# Antibody side chains at a helical site on a viral terminase

A lone cysteine lay among the isoleucines and leucines of this largely helical site, in a nonpolar patch bordered by charged and polar side chains. The target was a terminase from a viral metagenome, possibly a single domain of it, and the binder was an antibody Fv. All structures and outcomes described here were computed, and none was measured at the bench.

Target sequence: MGLSYYWKLRQRVEICHIEIKKKLDALVQAPPEDTTMEKLYDIVKLAAIRDQLERRATLLINEDTY

Starting antibody: VH: EVQLVESGGGLVQPGGSLRLSCAASGFTYSYYQDHWVRQAPGKGLEWVAYIFTVLDDISYADSVKGRFTISADTSKNTAYLQMNSLRAEDTAVYYCAREVFSYEDDSGLRFIDVIQYWGQGTLVTVSS VL: DIQMTQSPSSLSASVGDRVTITCRASQSIDNELAWYQQKPGKAPKLLIYSASSLQSGVPSRFSGSRSGTDFTLTISSLQPEDFATYYCQQDYSELYTFGQGTKVEIK

Here is the predicted structure of the unmutated complex.
């Protein structure tokens, strides 16, 4: 089982990973003119959310395991 | 219009089985987790189980472990609760509920995941 | 398991009253707490998530707060449609424990 809250943060991180990959794959397979700054900003914003969640998960693990 | 509709409730003898269904329609969320929550007559809410098919993640309350099985058929937008070895204390209205995952931009970066949508409930009565 | 203890179990109040309901977690759960409203014969409705965030479409008279492991739902001026049962629920663990509920009745 591990830490319940750590596991929840890992779940959120994994959702971000899946969504980032999905958005990147869609941009790669679409015509170049379909690539907008808004779509790129969505990916950057999602990556920032993922990084914040990963950092918080790392802090939580260090507190509980030394 | 988003909707969750439970079905499959009814009267059953102790030791019997029932299968509940939760049909989802109108949802556009890519990431979600389906829950079953029950409420015994005149009592409070009790969480039963969830399934998150994207990560193959399933969890059960201790009171139902080994007796209940949650599953989903994403092609039919339907979740299921197989209830075996039913007991009188399983008598309740069973709600299907959906937890959706989104990242909305308010005044700060925030990952939002909350049980937001509920069905009408289906009654399961286990009577000796 | 994380136990969620609500108080009071019931209360009587008049339209216009300020109502507070508390929920105590048996351990630290950060801000991973939601508040639900349930009327007789109806499914629960989400009011507050993440301890203090107001769900879209919920009136601003509802608010949530946290002090350590103590969480509070406040209705600043009770309206006729607010007579219901209120539940807290932790989503810190994978077990999603609810409090036992608080019934708000007309005085």
């Amino acid at each position: 089982m591990g830490l319940s809250y750590y596991w929840k943060l890992r779940q959120r991180v994994e959702i971000c990973h899946i969504e980032i990959k999905k958005k990147l794959d869609a941009l790669v397979q679409a015509p170049p003119e379909d690539t907008t700054m808004e779509k790129l900003y969505d990916i950057v914003k999602l990556a920032a959310i993922r990084d914040q969640l990963e950092r918080r998960a790392t802090l939580l693990i260090n507190e509980d395991t030394y | 219009e988003v909707q969750l509709v439970e079905s499959g409730g009814g009267l059953v003898q102790p030791g019997g089985s029932l299968r509940l269904s939760c049909a989802a329609s109108g949802f556009t969320y890519s990431y979600y987790q389906d829950h079953w929550v029950r409420q015994a007559p005149g009592k409070g809410l009790e969480w039963v189980a969830y399934i998150f098919t994207v990560l193959d993640d399933i969890s059960y309350a201790d009171s139902v472990k080994g007796r209940f099985t949650i599953s989903a058929d994403t092609s039919k937008n339907t979740a299921y609760l197989q209830m075996n070895s039913l007991r009188a204390e399983d008598t309740a209205v069973y709600y299907c509920a959906r937890e959706v995952f989104s990242y909305e931009d308010d005044s700060g970066l925030r990952f939002i995941d909350v049980i937001q949508y509920w069905g009408q409930g289906t009654l399961v009565t286990v009577s000796s | 398991d994380i136990q969620m203890t609500q108080s009071p179990s019931s209360l009587s109040a008049s339209v216009g009253d300020r109502v507070t309901i508390t929920c105590r977690a048996s351990q630290s759960i950060d801000n991973e707490l939601a508040w639900y409203q349930q009327k007789p014969g109806k499914a629960p409705k989400l009011l507050i998530y993440s301890a203090s965030s107001l769900q879209s479409g919920v009136p601003s008279r509802f608010s949530g707060s946290r002090s350590g492991t103590d969480f509070t739902l406040t209705i600043s001026s009770l309206q006729p449609e607010d007579f219901a049962t209120y539940y807290c629920q932790q989503d810190y663990s994978e077990l999603y424990t609810f409090g036992q509920g608080t019934k708000v009745e007309i005085k």

Residues are numbered sequentially along each chain, without an antibody numbering scheme. Each variant was built from, and compared with, the working design, meaning the best one found up to that point.

## Heavy-chain F111E + D113Y with light-chain Y92M

Predicted affinity fell with heavy-chain F111E + D113Y and light-chain Y92M. Heavy-chain F111 had lain against target R12, I15, C16, I49 and L53, heavy-chain D113 had formed a salt bridge with target R12, and light-chain Y92 had touched target Y5. No reliable pose emerged. Placing a charge in a nonpolar patch and removing a salt bridge were both plausible costs.

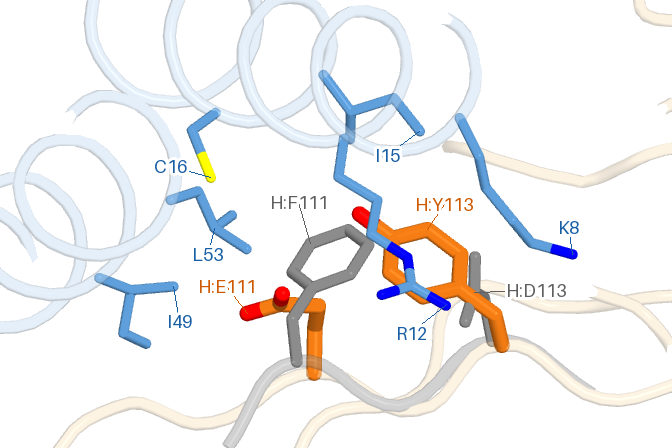
Heavy-chain F111E + D113Y overlaid on the earlier pose near target R12, I15, C16 and I49, with old side chains gray, new ones orange and target residues blue. The close-ups each come from a single predicted structure, whose polar contacts are dashed; the text counts only contacts that most of the models share.

## Heavy-chain L55N

Heavy-chain L55N left computed binding essentially unchanged. The CDR-H2 leucine had rested against target Q11 and E14, whereas asparagine touched only E14, now joined there by heavy-chain V54. This polar edge seemed to tolerate either side chain, and leucine stayed.

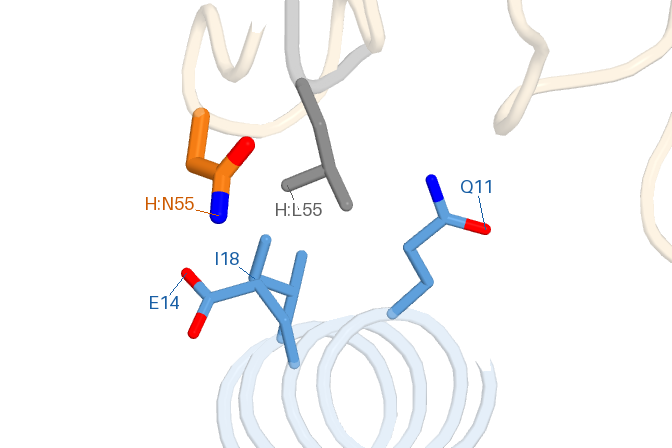
Heavy-chain L55N beside target Q11, E14 and I18.

## Heavy-chain F101K

With heavy-chain F101K, predicted affinity rose sharply. The CDR-H3 phenylalanine had packed against target I15, while lysine hydrogen-bonded to target Q11, a partner suited to its amino group. Heavy-chain L109 gained contact with target L46, but heavy-chain Y103 lost its packing and heavy-chain E104 approached the like-charged target E19. These mixed effects did not fully explain so large a gain. The variant became the working design.

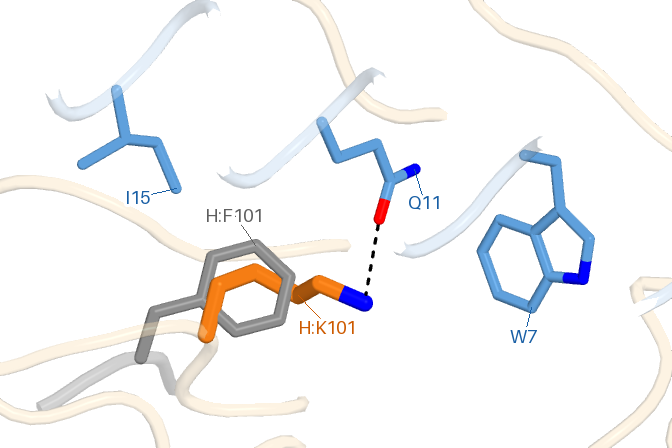
Heavy-chain F101K near target W7, Q11 and I15, with the old binder overlaid on the new pose.

## Heavy-chain Y31T with light-chain E32S + D91E

Computed binding went down steeply when heavy-chain Y31T was combined with light-chain E32S + D91E. The CDR-H1 tyrosine had covered target I15, I18 and E19 and hydrogen-bonded to E19, while both light-chain acids had paired with target K8. The variant could not be placed with confidence. Threonine probably lacked the tyrosine's reach and serine removed a charge, but their costs could not be separated.

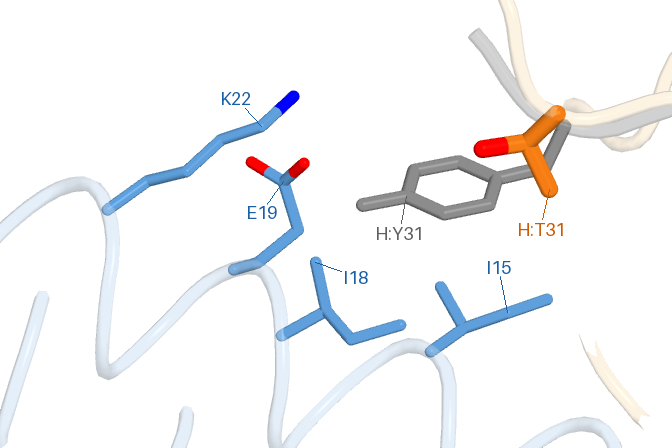
Heavy-chain Y31T overlaid on the earlier pose beside target I15, I18, E19 and K22.

## Heavy-chain F52L + D105T

Heavy-chain F52L + D105T brought a large fall in predicted affinity. The CDR-H2 phenylalanine had leaned on target Q11 and I15, whereas the CDR-H3 aspartate had no stable partner. With no dependable pose for the variant, the old contacts suggested only that losing the ring might matter.

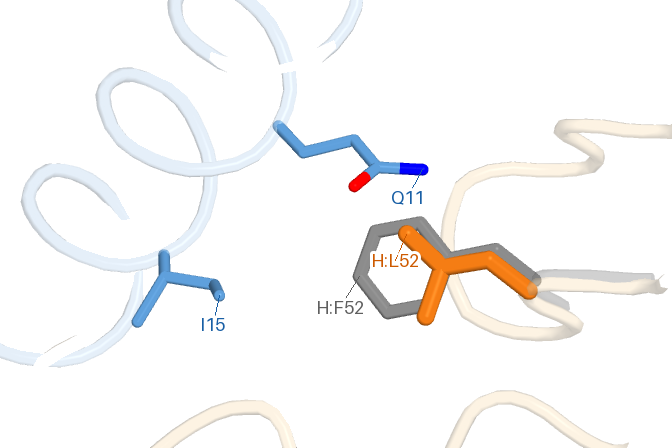
Heavy-chain F52L overlaid on the earlier pose next to target Q11 and I15.

## Heavy-chain D105T

On its own, heavy-chain D105T also sent computed binding far down. The pose was again uncertain, so the preceding loss had not required the change at heavy-chain position 52. Because the aspartate made no lasting contact, the interface offered no explanation, though an effect on loop shape was possible.

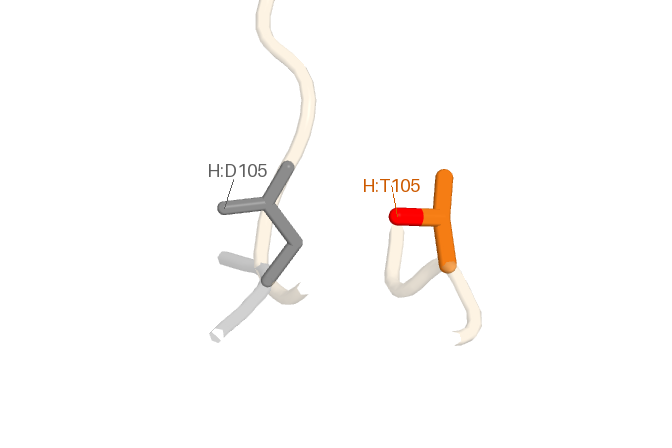
Heavy-chain D105T overlaid on the earlier pose, with no target residue near enough to be drawn.

## Heavy-chain D57S + Y103F with light-chain S52T

Predicted affinity rose with heavy-chain D57S + Y103F and light-chain S52T. The pose shifted, and heavy-chain F103 settled against target I15, C16, E19 and L46, where the tyrosine had held no stable contact. Losing the hydroxyl may have eased entry into this mostly nonpolar patch, although the change was not isolated.

Heavy-chain S57 preserved the aspartate's hydrogen bond to target Q11, and light-chain position 52 remained out of contact. Heavy-chain K101 exchanged its bond to target Q11 for packing on I15. All three changes were carried forward.

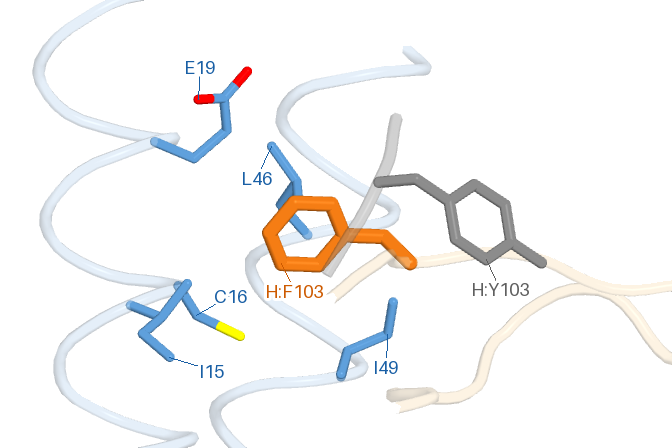
Heavy-chain Y103F among target I15, C16, E19, L46 and I49, with the old binder overlaid on the new pose.

## Heavy-chain F52L + D105T

In this background, heavy-chain F52L + D105T made computed binding go up. The leucine only grazed target Q11 and I15, but nearby heavy-chain L55 gained contact with I15, which the phenylalanine had covered. The threonine packed against target K45, where aspartate had found no partner. The same pair had been very costly earlier, so its value apparently depended on the surrounding residues and the shifted pose. Both changes entered the working design.

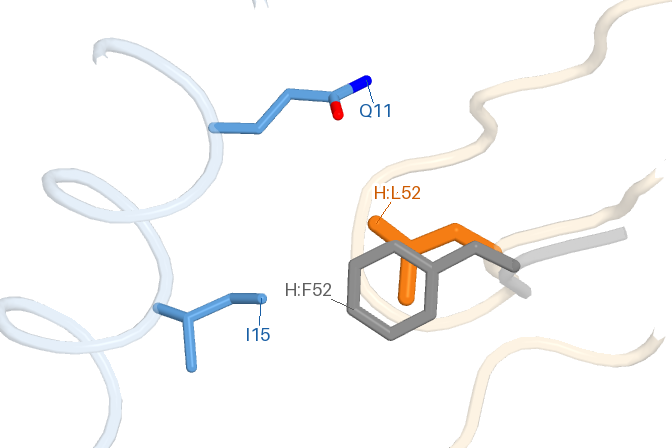
Heavy-chain F52L beside target Q11 and I15.

## Heavy-chain S30G

Predicted affinity fell sharply after heavy-chain S30G. The serine had hydrogen-bonded to target K22, which glycine did not contact. The pose moved, and heavy-chain F103 lost target C16 and E19, although heavy-chain Y29 and Q33 formed new hydrogen bonds. The serine may have both anchored CDR-H1 and limited its flexibility.

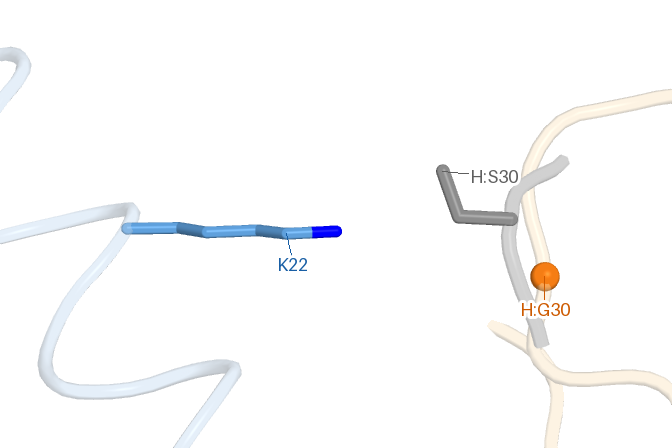
Heavy-chain S30G near target K22.

## Light-chain D30E + D91S

Light-chain D30E + D91S lowered predicted affinity. The longer CDR-L1 acid kept the salt bridge to target R56 and added contact with target Y5. The CDR-L3 serine retained a backbone hydrogen bond to target K8 but could not replace the aspartate's salt bridge. That lost pairing was a plausible cause, as was the withdrawal of heavy-chain F103 from target C16 and E19.

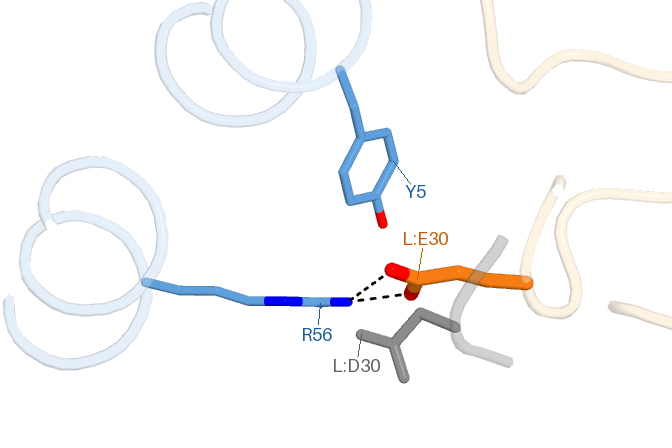
Light-chain D30E beside target Y5 and R56.

## Heavy-chain T105D

Computed binding went down on the reversion heavy-chain T105D. Threonine had packed against target K45, and aspartate made no persistent contact despite its complementary charge. This single change showed that threonine was preferred in the current background, perhaps for that packing, whereas aspartate had been preferred earlier.

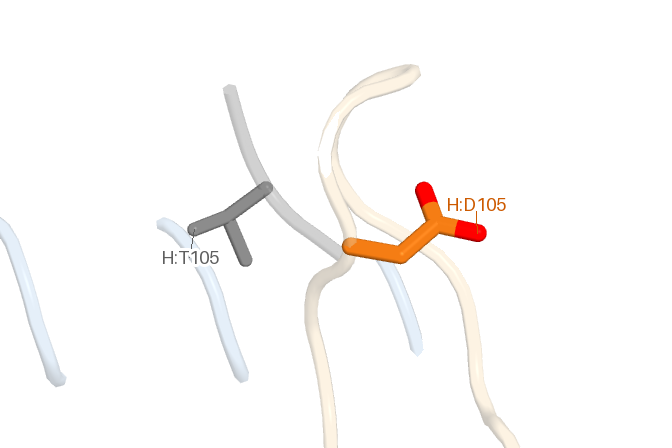
Heavy-chain T105D with the old binder overlaid on the new pose and no target residue within drawing range.

## Heavy-chain L109E + F111M with light-chain E32D

A large fall in predicted affinity followed heavy-chain L109E + F111M with light-chain E32D. The new glutamate touched target K45 and I49 but formed no salt bridge. Methionine kept the ring's contacts with target R12 and I15 while losing C16 and L53. The shorter light-chain acid still paired with target R12 but no longer reached Y5. Reduced coverage by both chains probably contributed.

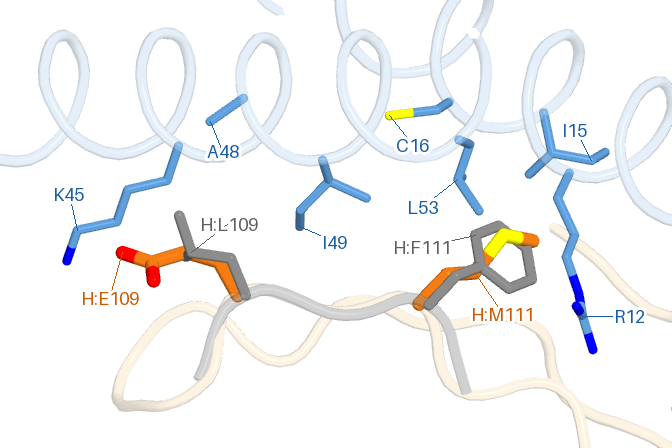
Heavy-chain L109E + F111M among target R12, I15, C16, K45, I49 and L53.

## Heavy-chain S57D + F103Y + T105D

The triple reversion heavy-chain S57D + F103Y + T105D drove computed binding far down. It replaced the serine bonded to target Q11, the phenylalanine lying on target C16, E19, L46 and I49, and the threonine against target K45. No trustworthy pose resulted. The loss exceeded that from heavy-chain T105D alone, suggesting that at least one of the other positions also mattered.

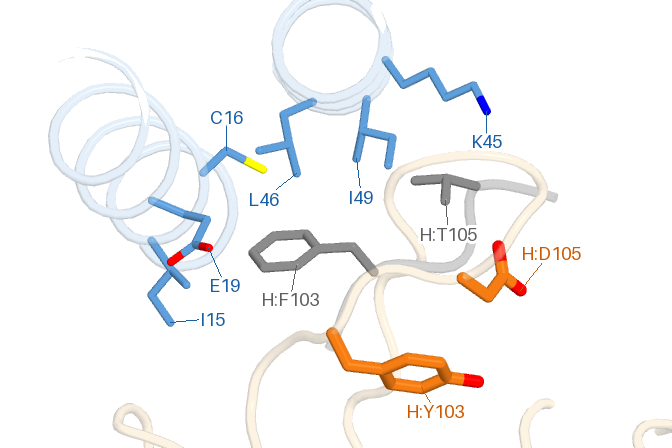
Heavy-chain F103Y + T105D overlaid on the earlier pose near target C16, E19, K45, L46 and I49.

## Heavy-chain Y31Q + V54M

Predicted affinity fell for heavy-chain Y31Q + V54M. Glutamine retained contact with target I15 but lost the tyrosine's hold on I18 and E19, including the hydrogen bond. Methionine packed against target I18, which valine had only brushed, apparently without making up for the missing ring.

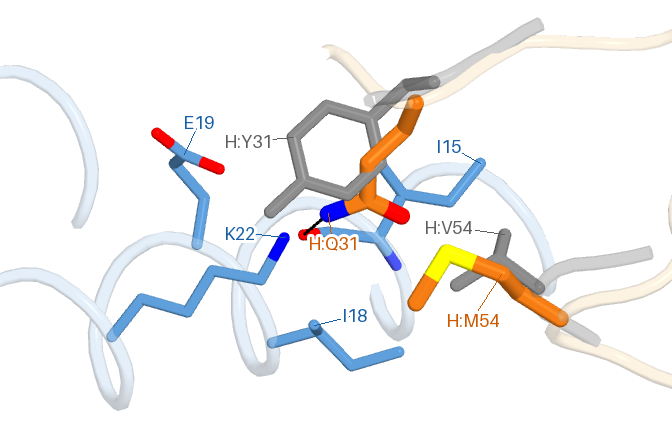
Heavy-chain Y31Q + V54M beside target I15, I18, E19 and K22.

## Heavy-chain Y31H + L52F + F111N

With heavy-chain Y31H + L52F + F111N, computed binding went down a long way. The modelled pose was too uncertain to supply new contacts. The leucine had hardly met the target, but the two replaced aromatics had together covered target I15, C16, I18 and L53. Smaller, more polar side chains were probably a poor match for that surface.

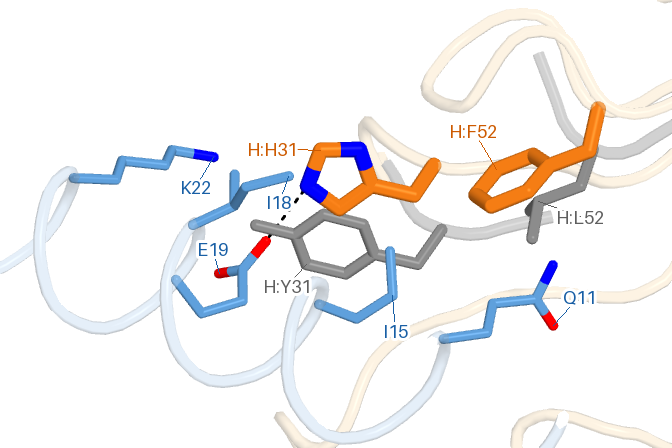
Heavy-chain Y31H + L52F overlaid on the earlier pose near target Q11, I15, I18 and E19.

## Heavy-chain T105W + F111Q

Heavy-chain T105W + F111Q caused predicted affinity to fall steeply. Tryptophan touched target I49 in place of K45. Glutamine hydrogen-bonded to target R12 but abandoned the ring's contacts with I15, C16 and L53, and light-chain D30 lost its salt bridge to target R56. The new polar bond seemed little compensation for these losses.

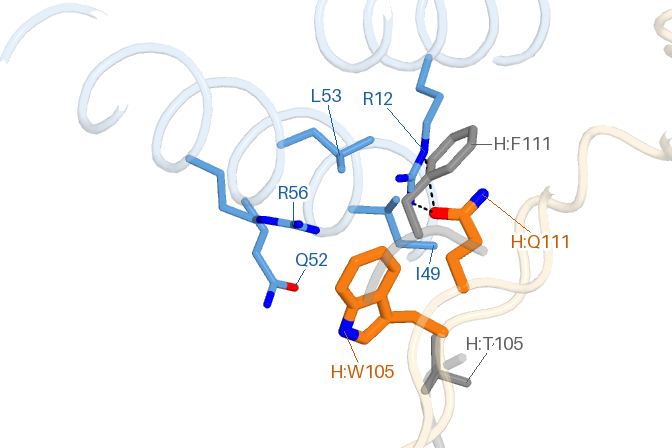
Heavy-chain T105W + F111Q near target R12, I49, L53 and R56, with the old binder overlaid on the new pose.

## Heavy-chain Y31F + L109F with light-chain Y92S

Computed binding went sharply down with heavy-chain Y31F + L109F and light-chain Y92S. Heavy-chain F31 preserved packing on target I15, I18 and E19 but lacked the hydroxyl that had bonded to E19. Heavy-chain F109 left target K45 and scarcely reached I49, while the light-chain serine only skimmed target Y5, on which tyrosine had rested. Any of these losses could have contributed.

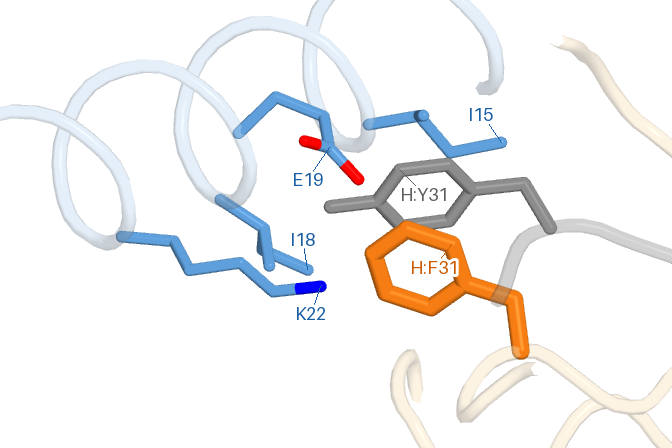
Heavy-chain Y31F beside target I15, I18, E19 and K22.

## The resulting design and the target's preferences

The best design carried heavy-chain F52L + D57S + F101K + Y103F + D105T and light-chain S52T. Its predicted affinity was far above that of the starting antibody, and its interface was modelled with confidence.

Final antibody: VH: EVQLVESGGGLVQPGGSLRLSCAASGFTYSYYQDHWVRQAPGKGLEWVAYILTVLDSISYADSVKGRFTISADTSKNTAYLQMNSLRAEDTAVYYCAREVKSFETDSGLRFIDVIQYWGQGTLVTVSS VL: DIQMTQSPSSLSASVGDRVTITCRASQSIDNELAWYQQKPGKAPKLLIYSATSLQSGVPSRFSGSRSGTDFTLTISSLQPEDFATYYCQQDYSELYTFGQGTKVEIK

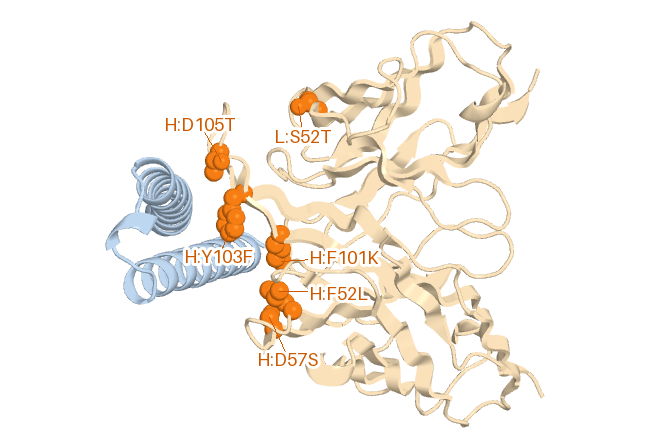
The whole final complex, with the target pale blue, the binder pale orange and side chains that differ from the start shown as orange spheres.

The predictions favored aromatic cover for the nonpolar patch: heavy-chain F103 and F111 around target C16, L46, I49 and L53, and heavy-chain Y31 across target I15 and I18, with its hydroxyl bonded to E19. Every variant replacing heavy-chain Y31 or F111 fared worse, although each carried other changes too. Heavy-chain position 101 was an exception to the taste for rings, with lysine strongly preferred to phenylalanine.

At the rim, the favored design used heavy-chain serines 30 and 57 to hydrogen-bond to target K22 and Q11, and heavy-chain T105 and L109 to pack against target K45. Acids met the basic flank, with heavy-chain D113 and light-chain E32 at target R12, light-chain D91 at target K8, and light-chain D30 at target R56. Light-chain Y92 covered target Y5.

The predictions argued against glycine at heavy-chain position 30 and, less directly, against shrinking the central rings, making them polar or removing the paired acids. They also cautioned against judging a change in only one background, since the preference at heavy-chain position 105 reversed as the rest of the design changed.